# Editing a minibinder against rattlesnake cystatin-1

The target is cystatin-1 from Crotalus adamanteus, a member of the cystatin family of cysteine protease inhibitors.

Target sequence: ASMPGGLSPRDVTDPEVQEAAVFAVEEYNARSTNSNYFKALRLVQAESQVVSGAKYYLTMELVKTSCRKTNGNPKGYQEIQNCRLPPRNQQEKLTCHFEVWSRPWLNKTLLTKVTCN

The binder is a 67-residue minibinder with two helices.

Starting sequence: MRAAGGLSLLEEQRIRAALRRLARFYLRAFRASGGKNAEEFYRIFVRDVRAILRELEEVRRRRRRAR

Computed backbone of the complex, before any changes:
Amino acid sequence: ASMPGGLSPRDVTDPEVQEAAVFAVEEYNARSTNSNYFKALRLVQAESQVVSGAKYYLTMELVKTSCRKTNGNPKGYQEIQNCRLPPRNQQEKLTCHFEVWSRPWLNKTLLTKVTCN
Amino acid sequence: MRAAGGLSLLEEQRIRAALRRLARFYLRAFRASGGKNAEEFYRIFVRDVRAILRELEEVRRRRRRAR
Repeated sequence: ASMPGGLSPRDVTDPEVQEAAVFAVEEYNARSTNSNYFKALRLVQAESQVVSGAKYYLTMELVKTSCRKTNGNPKGYQEIQNCRLPPRNQQEKLTCHFEVWSRPWLNKTLLTKVTCN
Repeated sequence: MRAAGGLSLLEEQRIRAALRRLARFYLRAFRASGGKNAEEFYRIFVRDVRAILRELEEVRRRRRRAR
């Protein structure tokens, strides 16, 4: 365990880390102007920081899916993850760094930073 | 702090739940640290309690203006 305010490496399989990753993917797609959904291929790395609540620093590989966004209800994470992909040699991949701030006592979660390459 | 100024039963229950969850969160974090840095955990906890109380004052202020 680390001091408050310091970064701690986290196991990518940790449920709290997974919850943050799910939120990040959903929020990324909600903010993105791309006409297609991007789904998670891999959670590459995770760190956390105890601040007011927990702040998660996630490095994720995303890939463009064949699912188009519609004017109806947006897809949730499970639906996004079920989207089909084009053949591997045609896949459009991103590596994104997300910062997610969770204050569970307020039921507030925010995507505070997105940087994709 | 006393819940003066006409908080509804529901609002009072939400604040109590928020305080309980806040305490649980920081106690878990403190235990995960091996019981170290108690002063810093206390300071962060007090700061977040104060944030909840500021939310309460905002609710009370909005009610006064809405009348």

The site spans three stretches of the target: the N-terminal segment around Pro4, the turn from Val50 to Ala54, and the region from Arg103 to Leu106, along with Glu16. All structures and outcomes here are computed predictions rather than measurements, and real binding may differ. The starting sequence, which cannot be placed on the target with confidence, is the first working design.

## The two helices

Step 1 puts isoleucine in place of Arg21 in the first helix and leucine in place of Ile44 in the second. The result is expected to be a far stronger binder and becomes the working design. A defined pose emerges, with Ile21 against the target's Pro104 and Trp105, and Leu44 against its Pro4. A compact hydrocarbon plausibly suits the proline and tryptophan rings better than a long, charged arginine, though neither edit is tested alone.

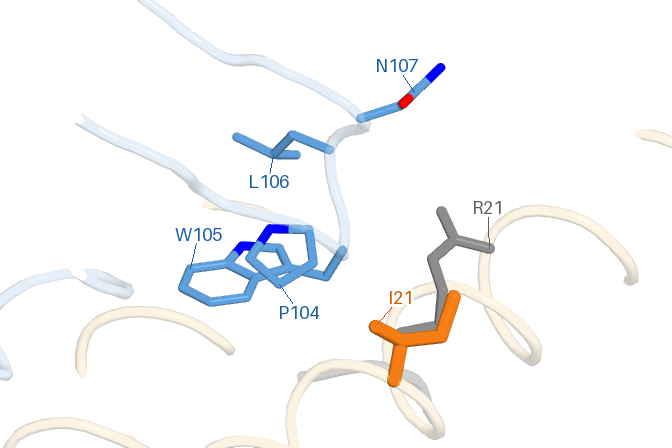
Isoleucine (new, orange) in place of binder Arg21 (old, gray), with target Pro104, Trp105 and Leu106 in blue. Dashes in these pictures mark polar contacts in a single prediction; the description keeps to bonds found in a majority of the models.

Step 2 puts arginine in place of Leu9, Gln13 and Ala18, and alanine in place of Leu22, all in the first helix. Expected binding is about the same, and the working design stays. Positions 9 and 13 have no lasting contact before or after. Arg18 hydrogen-bonds to the backbone of target Trp105, which alanine only grazes, and Ala22 still meets that tryptophan. Gains along the second helix may be offset by binder Ile21 leaving target Pro104 and binder Tyr26 leaving target Val50 and Val51.

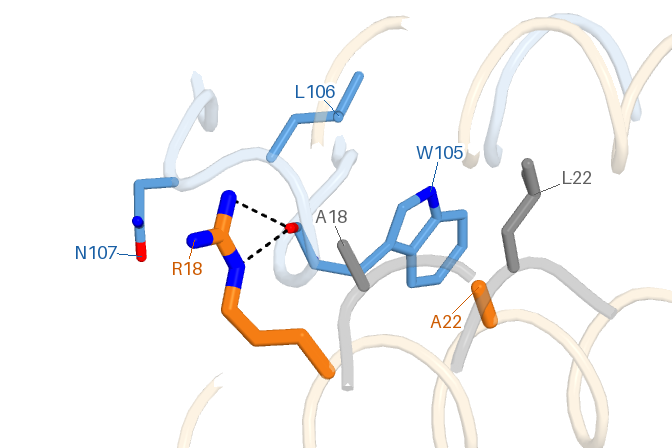
Arginine in place of binder Ala18 and alanine in place of Leu22, with target Trp105, Leu106 and Asn107.

Step 3 puts glutamate in place of both Arg14, in the first helix, and Ala51, in the second. This is expected to be a weaker binder, so it is dropped. Position 14 stays clear of the target, while position 51 gains a salt bridge to target Arg103 and contact with Leu106. These favorable-looking contacts do not explain the decline.

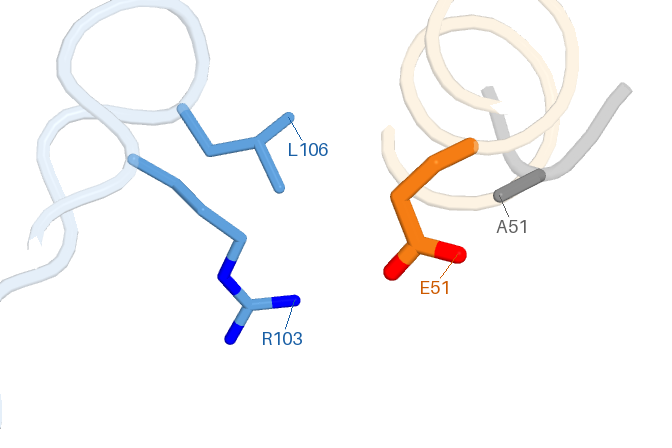
Glutamate in place of binder Ala51, with target Arg103 and Leu106.

## Around the target's N-terminus and Ser52

Step 4 puts leucine in place of Ala32, late in the first helix, and glutamine in place of Arg47, in the second. A slightly stronger binder is expected, and both edits carry forward. The longer Leu32 just reaches the target's Ala1 and Ser2, while Gln47 touches its Ser52 more lightly than arginine does. The small gain may come from elsewhere, as binder Leu44 meets target Val51 and binder Glu55 meets target Leu106.

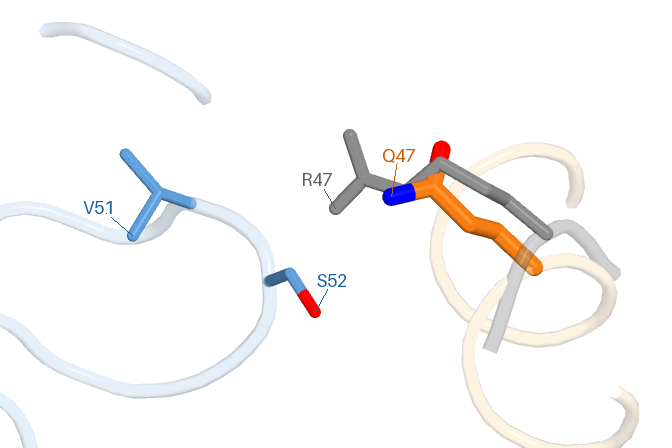
Glutamine in place of binder Arg47, with target Val51 and Ser52.

Step 5 puts threonine in place of Ile21, tyrosine in place of Asn37 in the connecting loop, and alanine in place of both Asp48 and Glu55 in the second helix. The variant is expected to be a far weaker binder and is discarded. No reliable pose remains. The edits remove Asp48's hydrogen bond to target Ser52 and Glu55's salt bridge to target Lys108, and make position 21 smaller and more polar. Losing isoleucine's fit against the target's Pro104 and Trp105 is a plausible cause, but is not isolated.

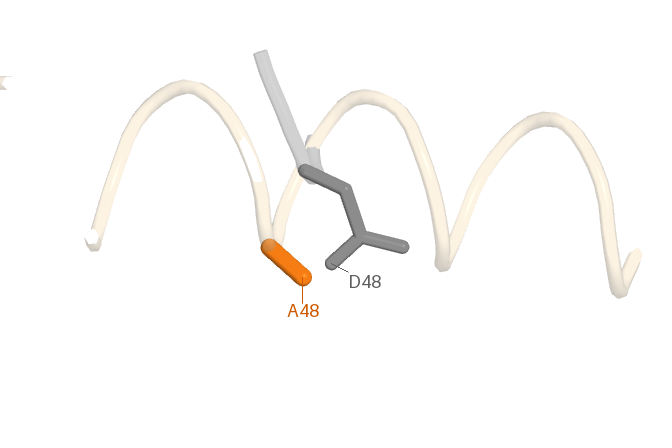
Alanine in place of binder Asp48, with the earlier binder overlaid on the new pose.

Step 6 puts valine in place of Leu22 and asparagine in place of Ser33, both in the first helix. Little change in binding is expected, and neither edit is kept. The smaller valine still contacts target Trp105, and Asn33 turns a glancing contact with target Ser2 into a hydrogen bond. Binder Tyr26 also gains contacts, but Leu44 parts from target Val51, so the effects may cancel.

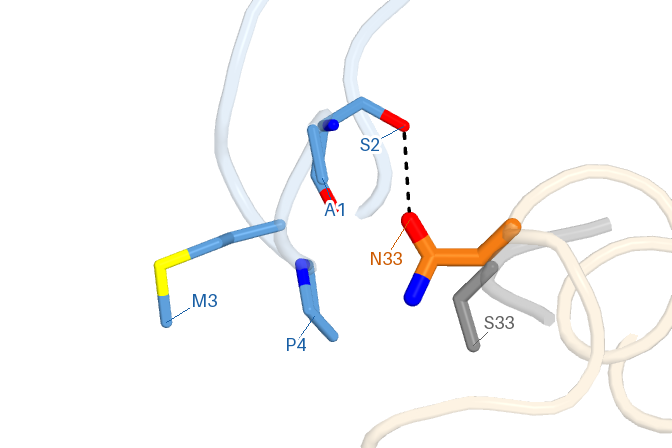
Asparagine in place of binder Ser33, with target Ala1 through Pro4.

## The surface from target Val50 to Trp105

Step 7 puts arginine in place of Ala18 and tyrosine in place of Phe41, in the second helix. Predicted binding stays level, leaving the working design as it is. Arg18 again bonds to the backbone of target Trp105, and Tyr41 keeps phenylalanine's contact with target Pro4 while adding Val50. Binder Glu55, however, loses the target's Leu106 and Lys108, perhaps offsetting those gains.

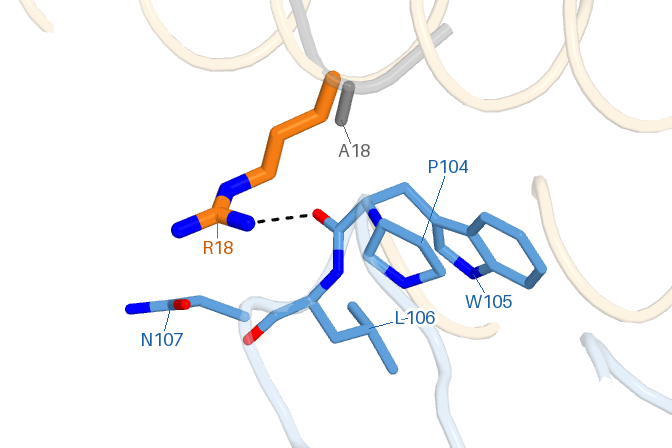
Arginine in place of binder Ala18, with target Pro104 through Asn107.

Step 8 puts asparagine in place of Phe25 and histidine in place of Ala29, one turn apart on the first helix. A far weaker binder is expected, and the edits are dropped. In the working design, Phe25 lies across the target's Val50, Gly53, Ala54 and Trp105, while Ala29 skims its Val50. The variant cannot be placed with confidence. A short, polar asparagine probably cannot replace a ring that bridges two parts of the site, and histidine may add crowding.

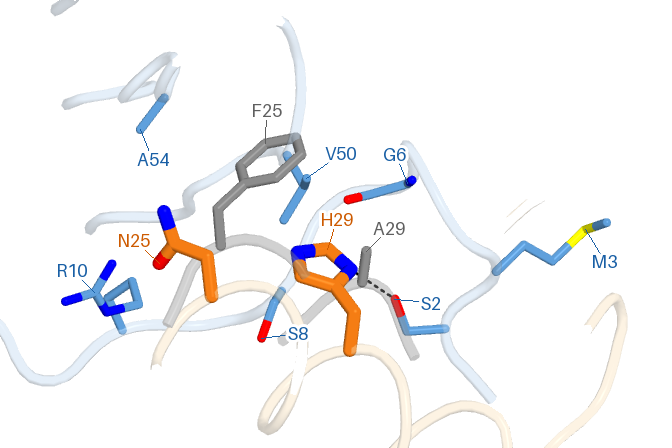
Asparagine in place of binder Phe25 and histidine in place of Ala29, with the earlier binder overlaid on the new pose and target residues including Met3, Val50 and Ala54.

## Beside target Arg103 and Leu106

Step 9 puts arginine in place of Ala18, isoleucine in place of Gln47, alanine in place of Asp48 and glutamate in place of Ala51. The combination is expected to be a slightly stronger binder and becomes the working design. Arg18 bonds to the backbone of target Trp105, and position 47 still only grazes target Ser52. Ala48 gives up the hydrogen bond to that serine but stays against the tryptophan. Glu51 forms a salt bridge with target Arg103, hydrogen-bonds to Trp105 and rests against Leu106.

Glu51 also appears in the unfavorable step 3, and Ala48 in step 5, so context matters. Removing Asp48 may spare Glu51 a like charge one helical turn away, though the other edits differ too.

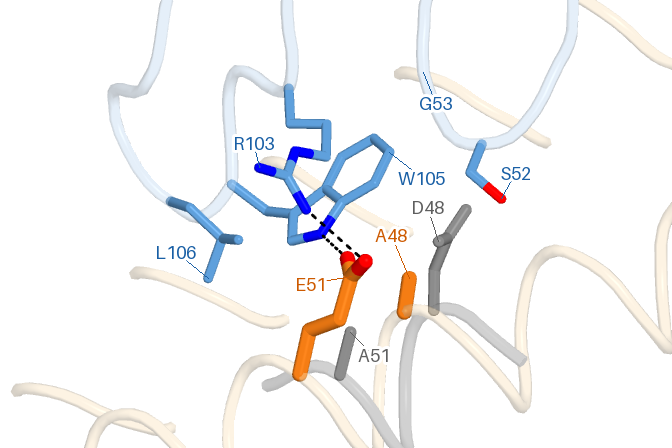
Alanine in place of binder Asp48 and glutamate in place of Ala51, with target Ser52, Arg103, Trp105 and Leu106.

Step 10 puts methionine in place of Glu51 and lysine in place of Glu55. This pair is expected to give a weaker binder and is not kept. Neither new side chain holds a contact, and binder Arg18 loses its hydrogen bond to target Trp105. Uncharged methionine cannot reproduce the salt bridge to target Arg103, and lysine adds positive charge toward an already basic region. Either could contribute.

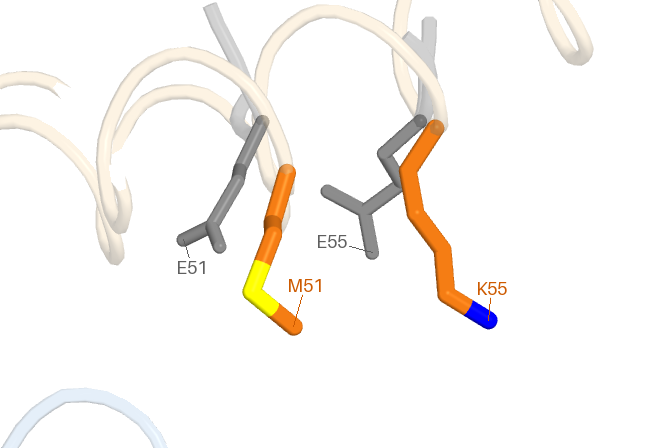
Methionine in place of binder Glu51 and lysine in place of Glu55, with the earlier binder overlaid on the new pose.

Step 11 puts tryptophan in place of Leu22 and isoleucine in place of Glu51. The expectation is a far weaker binder, so the working design stands. The pose is no longer dependable. Isoleucine cannot make glutamate's polar bonds, and since the drop exceeds that in step 10, a bulky ring at position 22 may also crowd target Trp105.

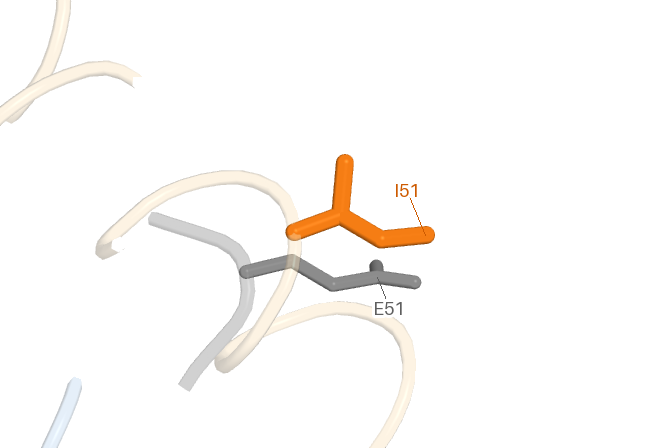
Isoleucine in place of binder Glu51, with the earlier binder overlaid on the new pose.

## Around target Pro4 and Trp105

Step 12 puts asparagine in place of Met1, at the binder's tip, and tyrosine in place of Asn37. This design is expected to be a stronger binder, and both edits are kept. Position 1 has no lasting contact either way, making Tyr37 the likelier contributor. Like asparagine, it lies against the target's Met3 and Pro4, but its ring offers those nonpolar residues a broader surface. Binder Leu32 and Ser33 also engage target Ser2 more closely. The result suggests that Tyr37 is not by itself behind the loss in step 5.

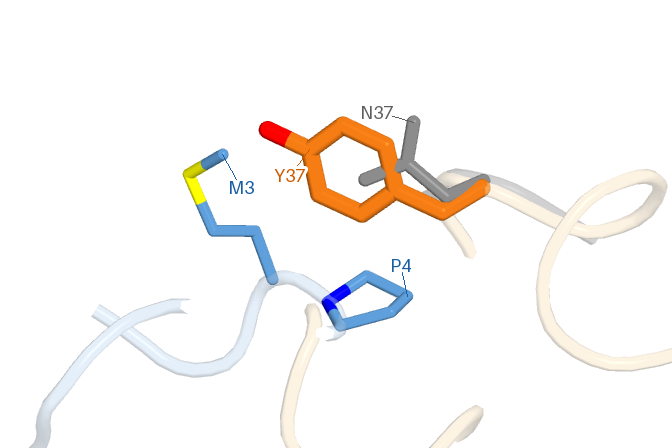
Tyrosine in place of binder Asn37, with target Met3 and Pro4.

Step 13 puts glycine in place of Glu40 and glutamate in place of Arg61, both in the second helix. The variant is expected to bind about equally well and is set aside. Without a side chain, position 40 retains only a trace of its contact with target Pro4, and position 61 remains off the interface. Glu40's contact appears dispensable.

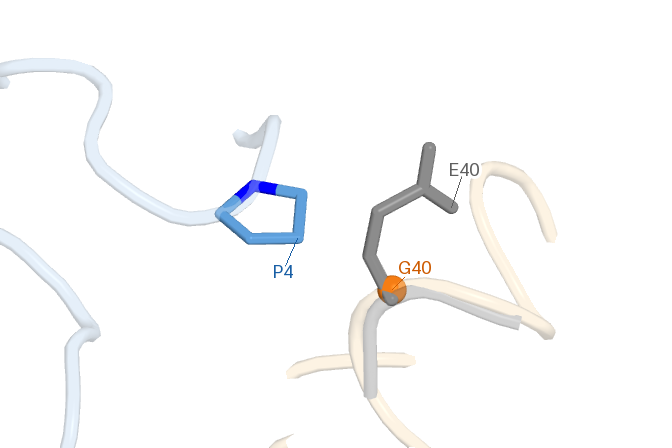
Glycine in place of binder Glu40, with target Pro4.

Step 14 puts alanine in place of both Leu22 and Ser33. A stronger binder is expected, and it becomes the working design. Ala22 retains the contact with target Trp105 and Ala33 the one with target Ser2, while binder Phe41 now reaches target Val50. Small, helix-favoring alanines may let the binder settle more closely. Ala22 brings no net gain among the edits of step 2, so the benefit may depend on Ala33 or on the changed surroundings.

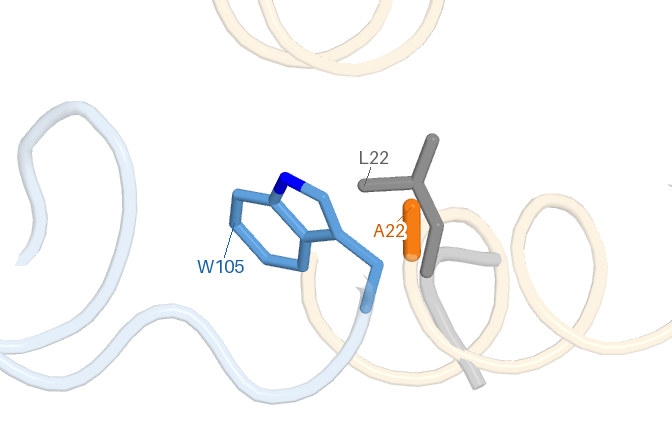
Alanine in place of binder Leu22, with target Trp105.

## The whole interface

The design from step 14 is the best overall. It has a confidently predicted interface and is expected to be a far stronger binder than the start.

Final sequence: NRAAGGLSLLEEQRIRARLRIAARFYLRAFRLAGGKYAEEFYRLFVIAVREILRELEEVRRRRRRAR

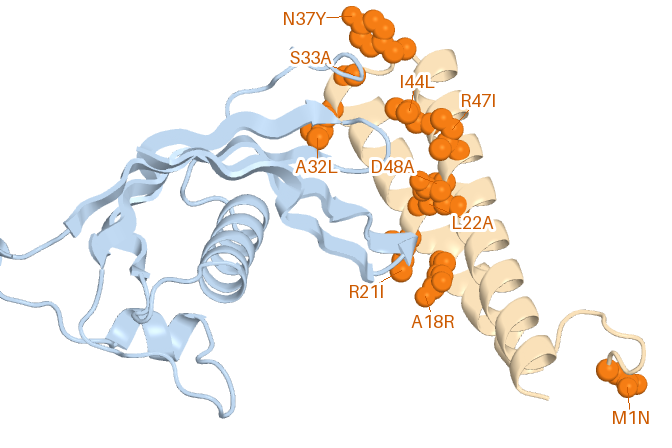
The final complex, with the target pale blue, the binder pale orange and side chains that differ from the start as orange spheres.

The predictions favor a largely nonpolar cradle for target Trp105, formed by binder Ile21, Phe25 and Ile52, with small side chains at 22 and 48. Binder Phe25 and Tyr26 link this cradle to the target's Val50 turn, where the tyrosine also hydrogen-bonds to the backbone. At the rim, binder Arg18 bonds to the backbone of target Trp105 and binder Glu51 pairs with target Arg103, though neither accompanies a gain in every setting. Against the target's N-terminal segment, the favored design has aromatic rings at 37 and 41 and alanine at 33, while Leu44 covers target Val51.

The predictions disfavor designs with polar residues at 21 or 25, bulky rings at 22 or 29, or a nonpolar replacement for an established Glu51. Each of these warnings comes from combined edits, so the part played by any single position remains an inference.